Substitutions in an antibody Fv against a YcfA family protein

The target is a YcfA family protein from Cyanobacteriota.

Target sequence: MPRKIREFKAEIAREGFVYLPKRGKGSHERWQHPLIKKTLTISGKDGDDVPFYLEKQLTKLLIELQQLRENQE

Starting Fv, with heavy chain (HC) and light chain (LC) each numbered sequentially: VH: QVQLQQPGTELVKPGASVKLSCKASGYTFILDYMHWVKQRPGQGLEWIGHILPLTGNINYNEKFKRMATLTVDKSSSTAYMQLSSLTSEDSAVYYCARRKLGGARKMDYWGQGTSVTVSS VL: EIQMTQTTSSLSASLGDRVTISCRASQDVSDDLNWYQQKPDGTVKLLIYYASNLESGVPSRFSGSGSGTDYSLTISNLEQEDIATYFCQQHRVDPVTFGGGTKLEIK

Predicted complex (target, then binder):
Amino acid sequence: MPRKIREFKAEIAREGFVYLPKRGKGSHERWQHPLIKKTLTISGKDGDDVPFYLEKQLTKLLIELQQLRENQE
Amino acid sequence: QVQLQQPGTELVKPGASVKLSCKASGYTFILDYMHWVKQRPGQGLEWIGHILPLTGNINYNEKFKRMATLTVDKSSSTAYMQLSSLTSEDSAVYYCARRKLGGARKMDYWGQGTSVTVSS
Amino acid sequence: EIQMTQTTSSLSASLGDRVTISCRASQDVSDDLNWYQQKPDGTVKLLIYYASNLESGVPSRFSGSGSGTDYSLTISNLEQEDIATYFCQQHRVDPVTFGGGTKLEIK
């Protein structure tokens, strides 16, 4: 049951990801958590459905983030 | 299969605190948001906030931020909400409800609710 | 915050009727709207998400429609088990907000 791109962006913002300033003329948005080198690349309009692979990427990054936080303590 | 188990009632004196529990089973607890919702008798529903157990990240409705505290115990798959400095306006049924991380912002499973009565 | 209004607080209908429950948002919610059923015993279930999508396991006699600020829940063949209070809920803007509810009774 896909959610909308707008909701996905709001959620990753709540989880600490930040929007990266655009470089060049691409239509994609890039988002990154400060503790993780990998970026989330989001294409589509706010009203479009989030593709399943992007949800899987977010889940993996949140797990990685939690692992990094636990190791830093 | 998904179940959210809440105690039925809590009786509390004005000015006291209460910690409400929501024990989850039938899904991967840490990967899904837990929401909390208030319903006063004969009234509508008010969203209190949510927590993601994996990260501990919380989003509160500003109205409840000064009196509600959301926590989780990952090892027991239990979410908690502490309500502090209770008044008669806090007498209500309090629900926990799950929302899947990777989907629409819908509360697809609800606990049965805990009835909190604040009375002298 | 977005206010959700269900102007009909109580509705009476006969078994087999087609019933429509209305919900209005104070601003555009762009189909970020759910419908919930609360039985008399307090049990809450999700019926409809994103304004018109039927949740798995919900009878097909339930349907949702609308857009922008105006939304509706329709029950096409009212059954005894549909005695409940129905709430709309927007998730376009935090905080998530609910309508005041529409209590459905059988006459």
């Amino acid at each position: 049951m896909p959610r909308k791109i707008r909701e996905f962006k709001a959620e990753i913002a709540r989880e600490g990801f930040v929007y990266l300033p655009k470089r060049g003329k691409g239509s994609h948005e890039r988002w990154q958590h400060p503790l993780i080198k990998k970026t989330l690349t989001i294409s589509g309009k706010d009203g479009d459905d989030v593709p399943f692979y992007l949800e899987k990427q977010l889940t993996k990054l949140l797990i990685e983030l939690q692992q990094l936080r636990e190791n830093q303590e | 299969q998904v179940q959210l188990q809440q105690p039925g009632t809590e009786l509390v004196k004005p000015g006291a605190s209460v910690k409400l529990s929501c024990k989850a089973s039938g899904y991967t607890f840490i990967l899904d948001y837990m929401h909390w919702v208030k319903q006063r008798p004969g009234q509508g529903l008010e969203w209190i906030g949510h927590i993601l157990p994996l990260t501990g990240n919380i989003n509160y409705n500003e109205k409840f931020k000064r009196m509600a505290t959301l926590t989780v115990d990952k090892s027991s798959s239990t979410a908690y909400m502490q309500l502090s400095s209770l008044t008669s306006e806090d007498s209500a049924v309090y629900y926990c409800a799950r929302r899947k991380l990777g989907g629409a912002r819908k509360m697809d499973y609800w606990g049965q609710g805990t009835s909190v009565t604040v009375s002298s | 915050e977005i206010q959700m209004t269900q102007t009909t607080s109580s509705l009476s209908a006969s078994l087999g009727d087609r019933v429509t429950i209305s919900c209005r948002a104070s601003q555009d919610v762009s189909d970020d709207l759910n419908w919930y059923q609360q039985k008399p015993d307090g049990t809450v279930k999700l019926l409809i998400y994103y304004a018109s999508n039927l949740e798995s396991g919900v009878p097909s006699r339930f349907s949702g429609s609308g857009s922008g600020t105006d939304y509706s829940l329709t029950i096409s063949n009212l059954e005894q088990e549909d005695i409940a209070t129905y709430f709309c809920q927007q998730h376009r803007v935090d905080p998530v907000t609910f309508g005041g509810g529409t209590k459905l009774e059988i006459k």

However plausible they look, all structures and binding effects here are computed predictions, not measurements.

Candidate 1. LC R92E reverses a charge in CDR-L3, where the arginine sits close to the like-charged target R6. As I read the prediction, it is a large loss for binding against the starting design, which remains the reference. The candidate has no reliable pose. Glutamate might have paired with target R6, but it may instead crowd an acidic patch that already holds LC D32 and target E7.

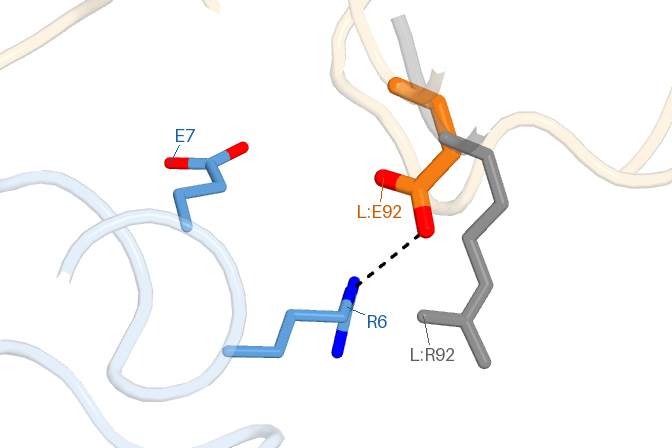
LC R92E near target R6 and E7, with the old side chain gray, the new one orange and target residues blue. Throughout, dashed lines are the polar contacts of just the one model drawn; the discussion ignores those that don't recur across predictions.

Candidate 2. HC N57T changes a CDR-H2 asparagine that hydrogen-bonds to the backbone of target R14 and both bonds to and rests against target E15. The modelled interaction gains strength over the reference, and this candidate takes its place. Threonine gives up the backbone bond, keeps the bond to E15 and lies against both residues. HC Y33 shifts its hydrogen bond from target E15 to E11, HC T55 settles against E15, and framework HC K74 gains a salt bridge to target E70. A short, branched side chain with a hydroxyl probably seats the loop better on this helix.

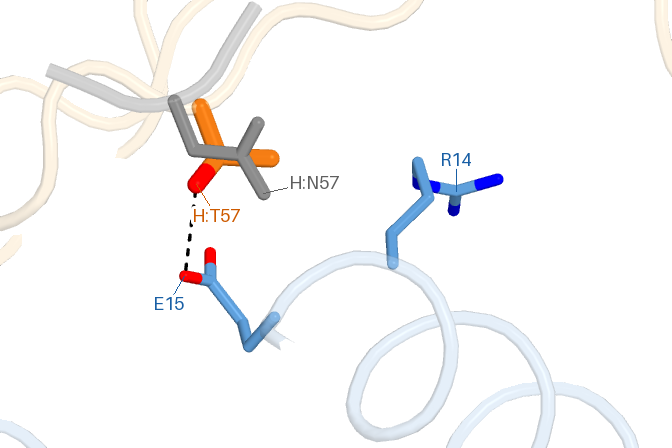
HC N57T beside target R14 and E15.

Candidate 3. HC H50N comes together with LC Y50F. The CDR-H2 histidine only grazes target R14, while the CDR-L2 tyrosine lies against target M1, R3 and K4 and hydrogen-bonds to E7. The candidate is predicted to be a much worse binder than the reference, and neither substitution is kept. No dependable pose emerges. Phenylalanine lacks the hydroxyl that bonds to E7, a plausible cause, though the histidine's removal could also matter.

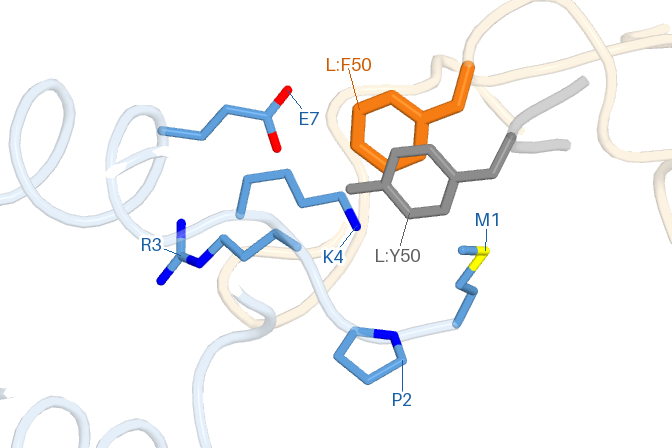
LC Y50F with target M1, P2, R3, K4 and E7.

Candidate 4. LC N53F puts an aromatic ring in CDR-L2, where asparagine just brushes target M1. The change sharply decreases computed affinity for the target and is dropped. Phenylalanine does rest against M1, so the contacts do not explain the loss. Covering a probably mobile chain end may simply be worth little.

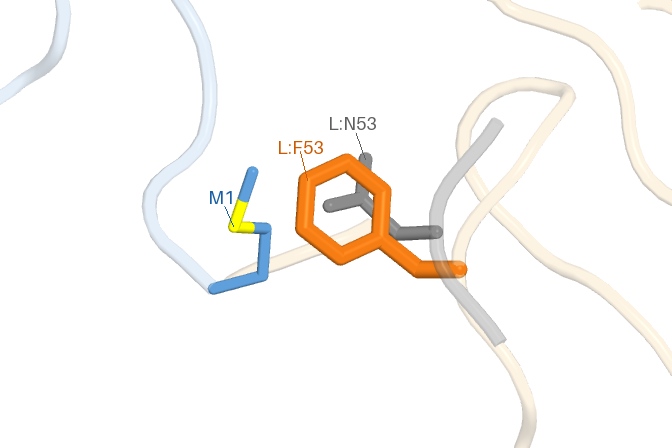
LC N53F next to target M1.

Candidate 5. HC N59E adds a negative charge in CDR-H2, where asparagine lies against target R14. Predicted call: worse, so the reference stands. Glutamate keeps that contact and adds a salt bridge to R14, which looks favorable on its own. The cost may come from desolvating an acid near LC D94, which already pairs with that arginine.

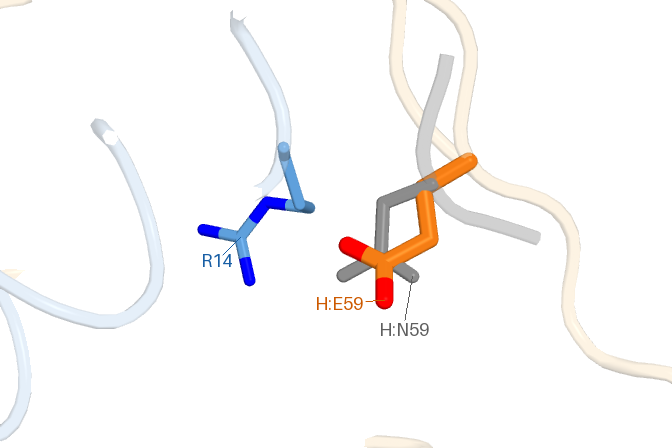
HC N59E next to target R14.

Candidate 6. HC G102V is paired with LC R92P. The CDR-H3 glycine has only glancing contact with target R3 and E55, and the LC arginine rests against target R6 despite their shared charge. In the model, the pair is a large loss for binding and is set aside. Valine meets E55, but proline makes no lasting target contact. Also gone are the HC K74 salt bridge to target E70, the LC Y50 contact with target K4 and the LC H91 hydrogen bond to target E7. Proline may distort CDR-L3, although the blame cannot be divided between the substitutions.

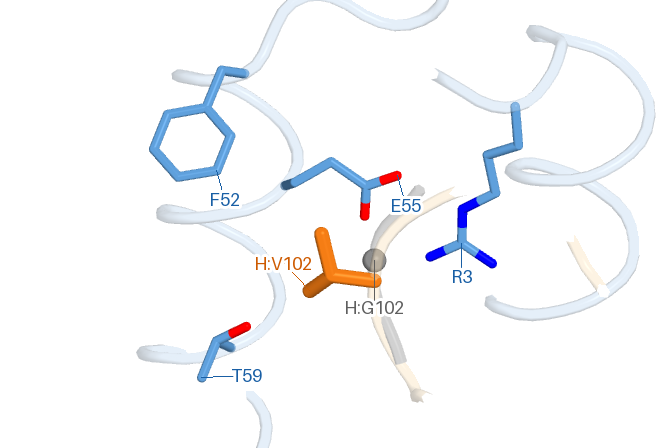
HC G102V with target R3, F52, E55 and T59.

Candidate 7. LC N53W places the largest aromatic side chain where asparagine skims target M1. The predicted interaction loses much of its strength against the reference, so asparagine stays. Tryptophan lies on M1, while the distant HC K74 salt bridge to target E70 disappears. Taken with the phenylalanine result, this suggests that a bulky ring here disturbs how the Fv sits.

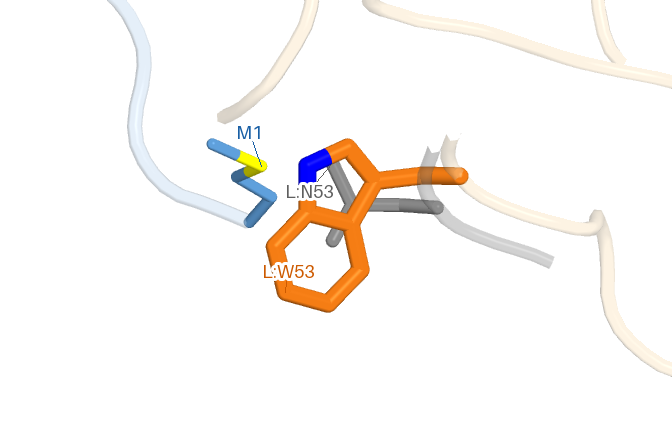
LC N53W next to target M1.

Candidate 8. HC L101E introduces an acid in CDR-H3, where leucine touches target L62 and hydrogen-bonds through its backbone to target R3. The candidate is expected to bind far worse than the reference and is not kept. The Fv adopts a different pose, with glutamate against target P51 and F52 and bonded to the F52 backbone. The original site, beside L62 and the acidic target E11, probably disfavors a negative charge.

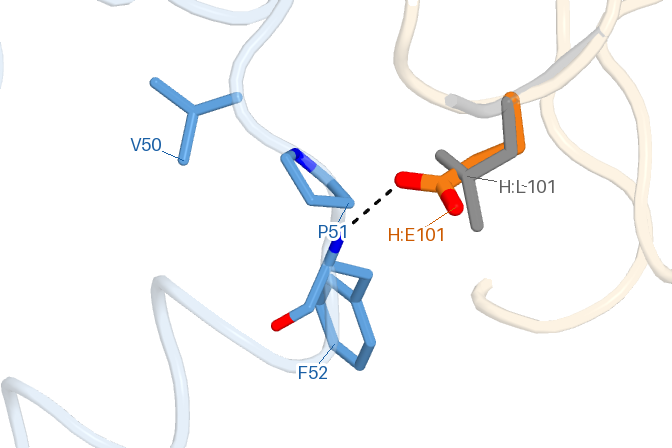
HC L101E with target V50, P51 and F52, the old binder overlaid on the new pose.

Candidate 9. HC Y33H shrinks a CDR-H1 ring that rests against target E11 and hydrogen-bonds to it. The change increases predicted affinity, making this candidate the reference. Histidine keeps the hydrogen bond without the packing, and the salt bridges from HC R99 to target E11 and from LC D94 to target R14 are lost. A compact donor may suit the carboxylate better, but the contacts alone do not account for the gain.

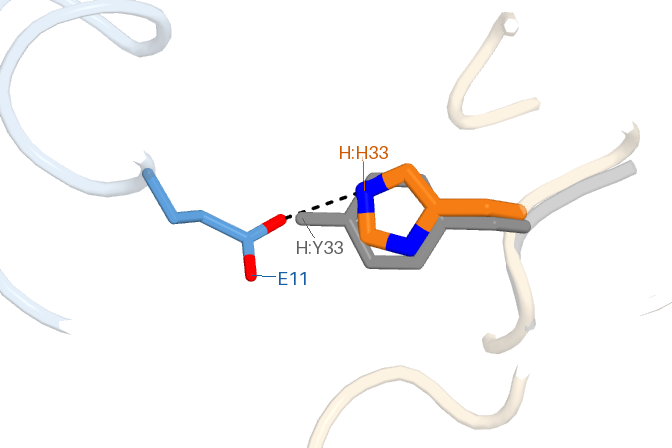
HC Y33H beside target E11.

Candidate 10. LC D32P replaces a CDR-L1 aspartate that forms a salt bridge with target R6 while sitting near the like-charged E7. Computed call: far worse, and aspartate stays. The model finds no convincing pose. Proline removes the salt bridge and constrains the loop backbone, which together probably outweigh any relief of repulsion.

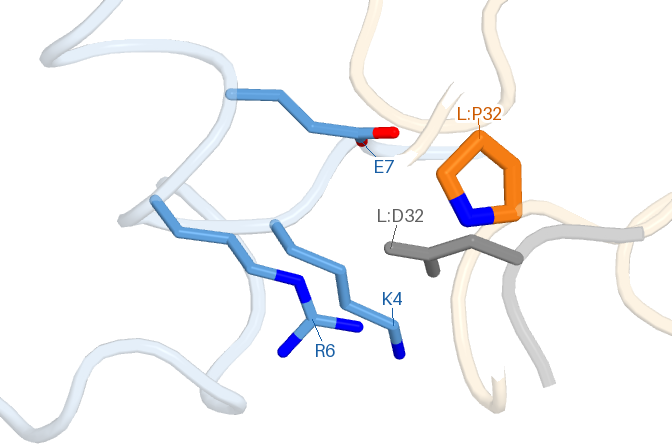
LC D32P with target K4, R6 and E7, overlaid on the reference pose.

Candidate 11. HC L101I comes with LC N53L. In the current reference, the HC leucine bonds through its backbone to target R3, and the LC asparagine rests on target M1. I read the pair as a large predicted loss for binding, and both are discarded. The pose is uncertain. Branching next to the backbone could strain CDR-H3, or leucine could be unwelcome at LC 53, but neither is tested alone.

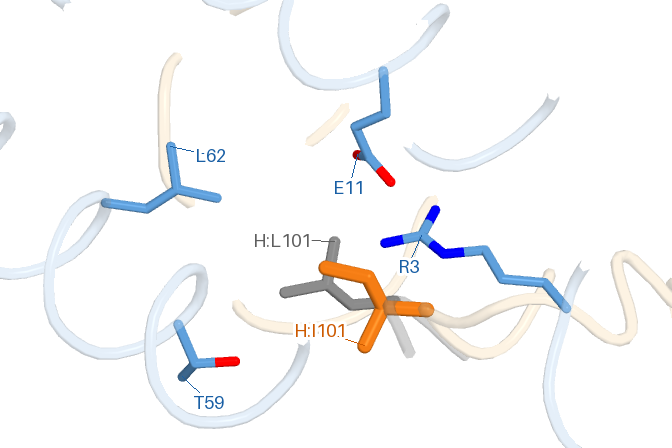
HC L101I with target R3, E11, T59 and L62, overlaid on the reference pose.

Candidate 12. LC N53Y and LC H91K replace the asparagine on target M1 and a CDR-L3 histidine that hydrogen-bonds to target E7. The computed interaction falls far below the strength of the reference, which is retained. No trustworthy pose results. Tyrosine may share the trouble of the other rings at LC 53, and flexible lysine may miss the histidine's geometry despite a charge that complements E7.

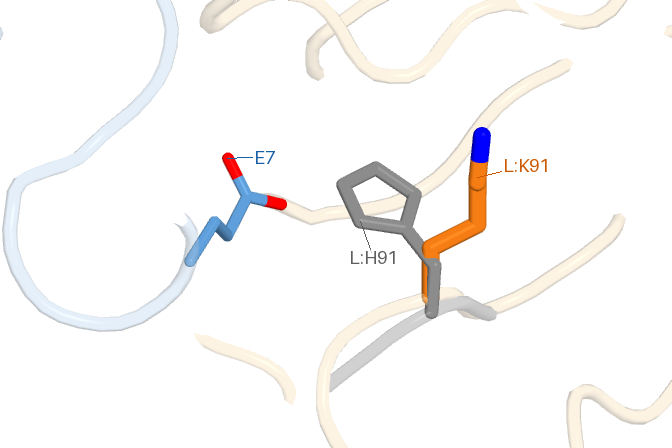
LC H91K with target E7, overlaid on the reference pose.

Candidate 13. HC L31K joins HC L101M. The CDR-H1 leucine scarcely reaches target T59, and the CDR-H3 leucine makes the backbone bond to target R3. The candidate is predicted to be about as good a binder as the reference and does not displace it. Lysine only grazes target T59 and I63, while methionine keeps the backbone bond and lies against target E11 and L62. Both seem tolerated, though opposing effects could cancel.

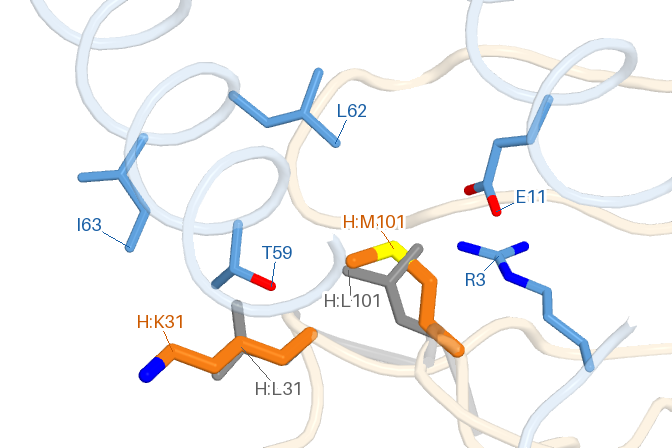
HC L101M and HC L31K with target R3, E11, T59, L62 and I63.

Candidate 14. HC L54Q puts a polar amide in CDR-H2, where leucine nestles against target L62, I63 and Q66. The change greatly decreases modelled affinity and is not carried forward. The candidate has no well-defined pose. Leucine probably acts as a hydrophobic anchor on this helix face, a role glutamine fills poorly.

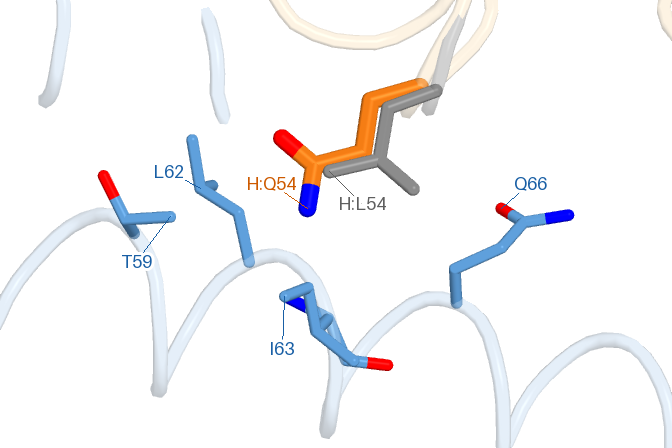
HC L54Q with target T59, L62, I63 and Q66, overlaid on the reference pose.

Candidate 15. LC N53Q lengthens the amide side chain that rests on target M1. Predicted call: no real difference, so the reference keeps asparagine. Glutamine makes the same contact. This position appears to accept a slim polar side chain more readily than a ring.

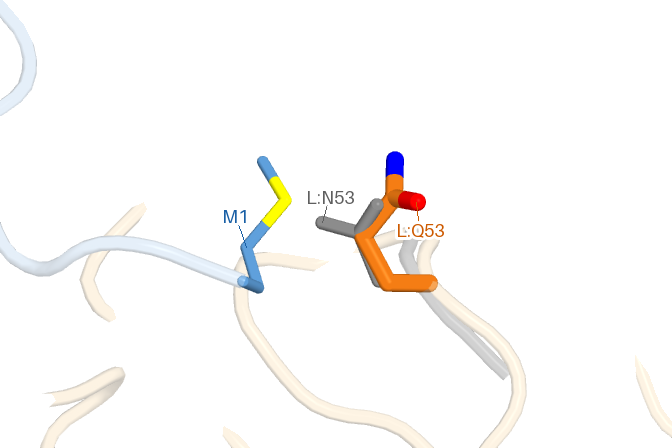
LC N53Q next to target M1.

Candidate 16. HC L101Y replaces the leucine whose backbone bonds to target R3. By the prediction, it is essentially a non-event for binding, and leucine stays. Tyrosine loses that bond but hydrogen-bonds to target T59 and to the side chain and backbone of E55, while lying against E55 and L58. HC H33 trades its bond to target E11 for packing, and HC H50 meets target R14. The gains and losses appear to balance.

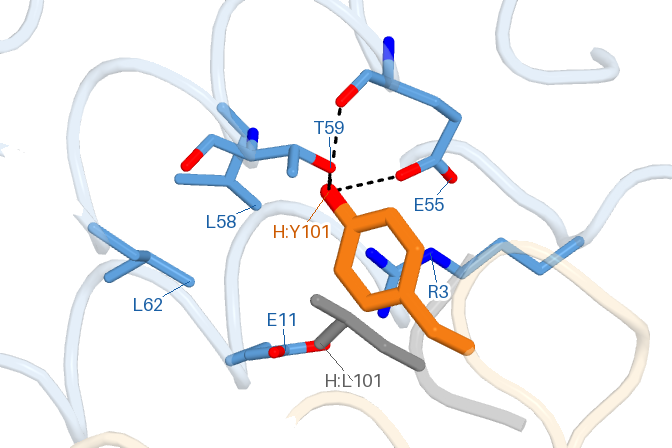
HC L101Y with target R3, E11, E55, L58, T59 and L62.

Candidate 17. HC G102T and HC R105N both alter CDR-H3, where the glycine grazes target R3 and E55 and the arginine hardly reaches target E7. The predicted interaction gains strength over the reference, and both substitutions are kept. Threonine rests against E55, and asparagine lies against E7 and hydrogen-bonds to it. HC R99 regains its salt bridge to target E11, and HC A104 meets target M1. Compact polar side chains may let the loop fit more closely, though neither can be credited alone.

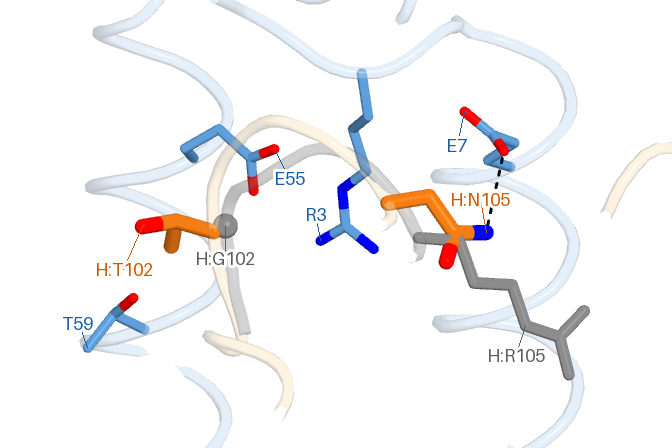
HC R105N and HC G102T with target R3, E7, E55 and T59.

The best design overall is candidate 17, which carries HC Y33H, N57T, G102T and R105N with an unchanged LC. It is predicted to bind far better than the start, with a confidently modelled interface.

Final sequence: VH: QVQLQQPGTELVKPGASVKLSCKASGYTFILDHMHWVKQRPGQGLEWIGHILPLTGTINYNEKFKRMATLTVDKSSSTAYMQLSSLTSEDSAVYYCARRKLTGANKMDYWGQGTSVTVSS VL: EIQMTQTTSSLSASLGDRVTISCRASQDVSDDLNWYQQKPDGTVKLLIYYASNLESGVPSRFSGSGSGTDYSLTISNLEQEDIATYFCQQHRVDPVTFGGGTKLEIK

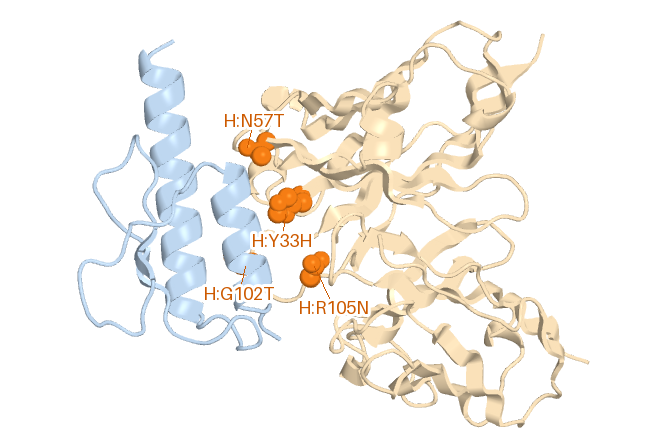
The whole final complex, with the target pale blue, the binder pale orange and side chains that differ from the start as orange spheres.

For this target, the predictions favor compact hydrogen-bonding side chains along its charged helix: HC H33 at target E11, HC T55 and T57 at E15, and HC N105 and LC H91 at E7. They favor a hydrophobic HC L54 on target L62 and I63, and an acidic LC D32 opposite R6. The best design also keeps LC Y50 against target R3, K4 and E7, and salt bridges from HC R99 to E11 and HC K74 to E70. HC 101 accepts uncharged leucine, tyrosine or apparently methionine, and LC 53 suits a slim amide.

The predictions disfavor glutamate at HC 59, HC 101 and LC 92, aromatic rings at LC 53, glutamine at HC 54 and proline at LC 32. An added contact or an inviting charge pair does not by itself improve predicted binding.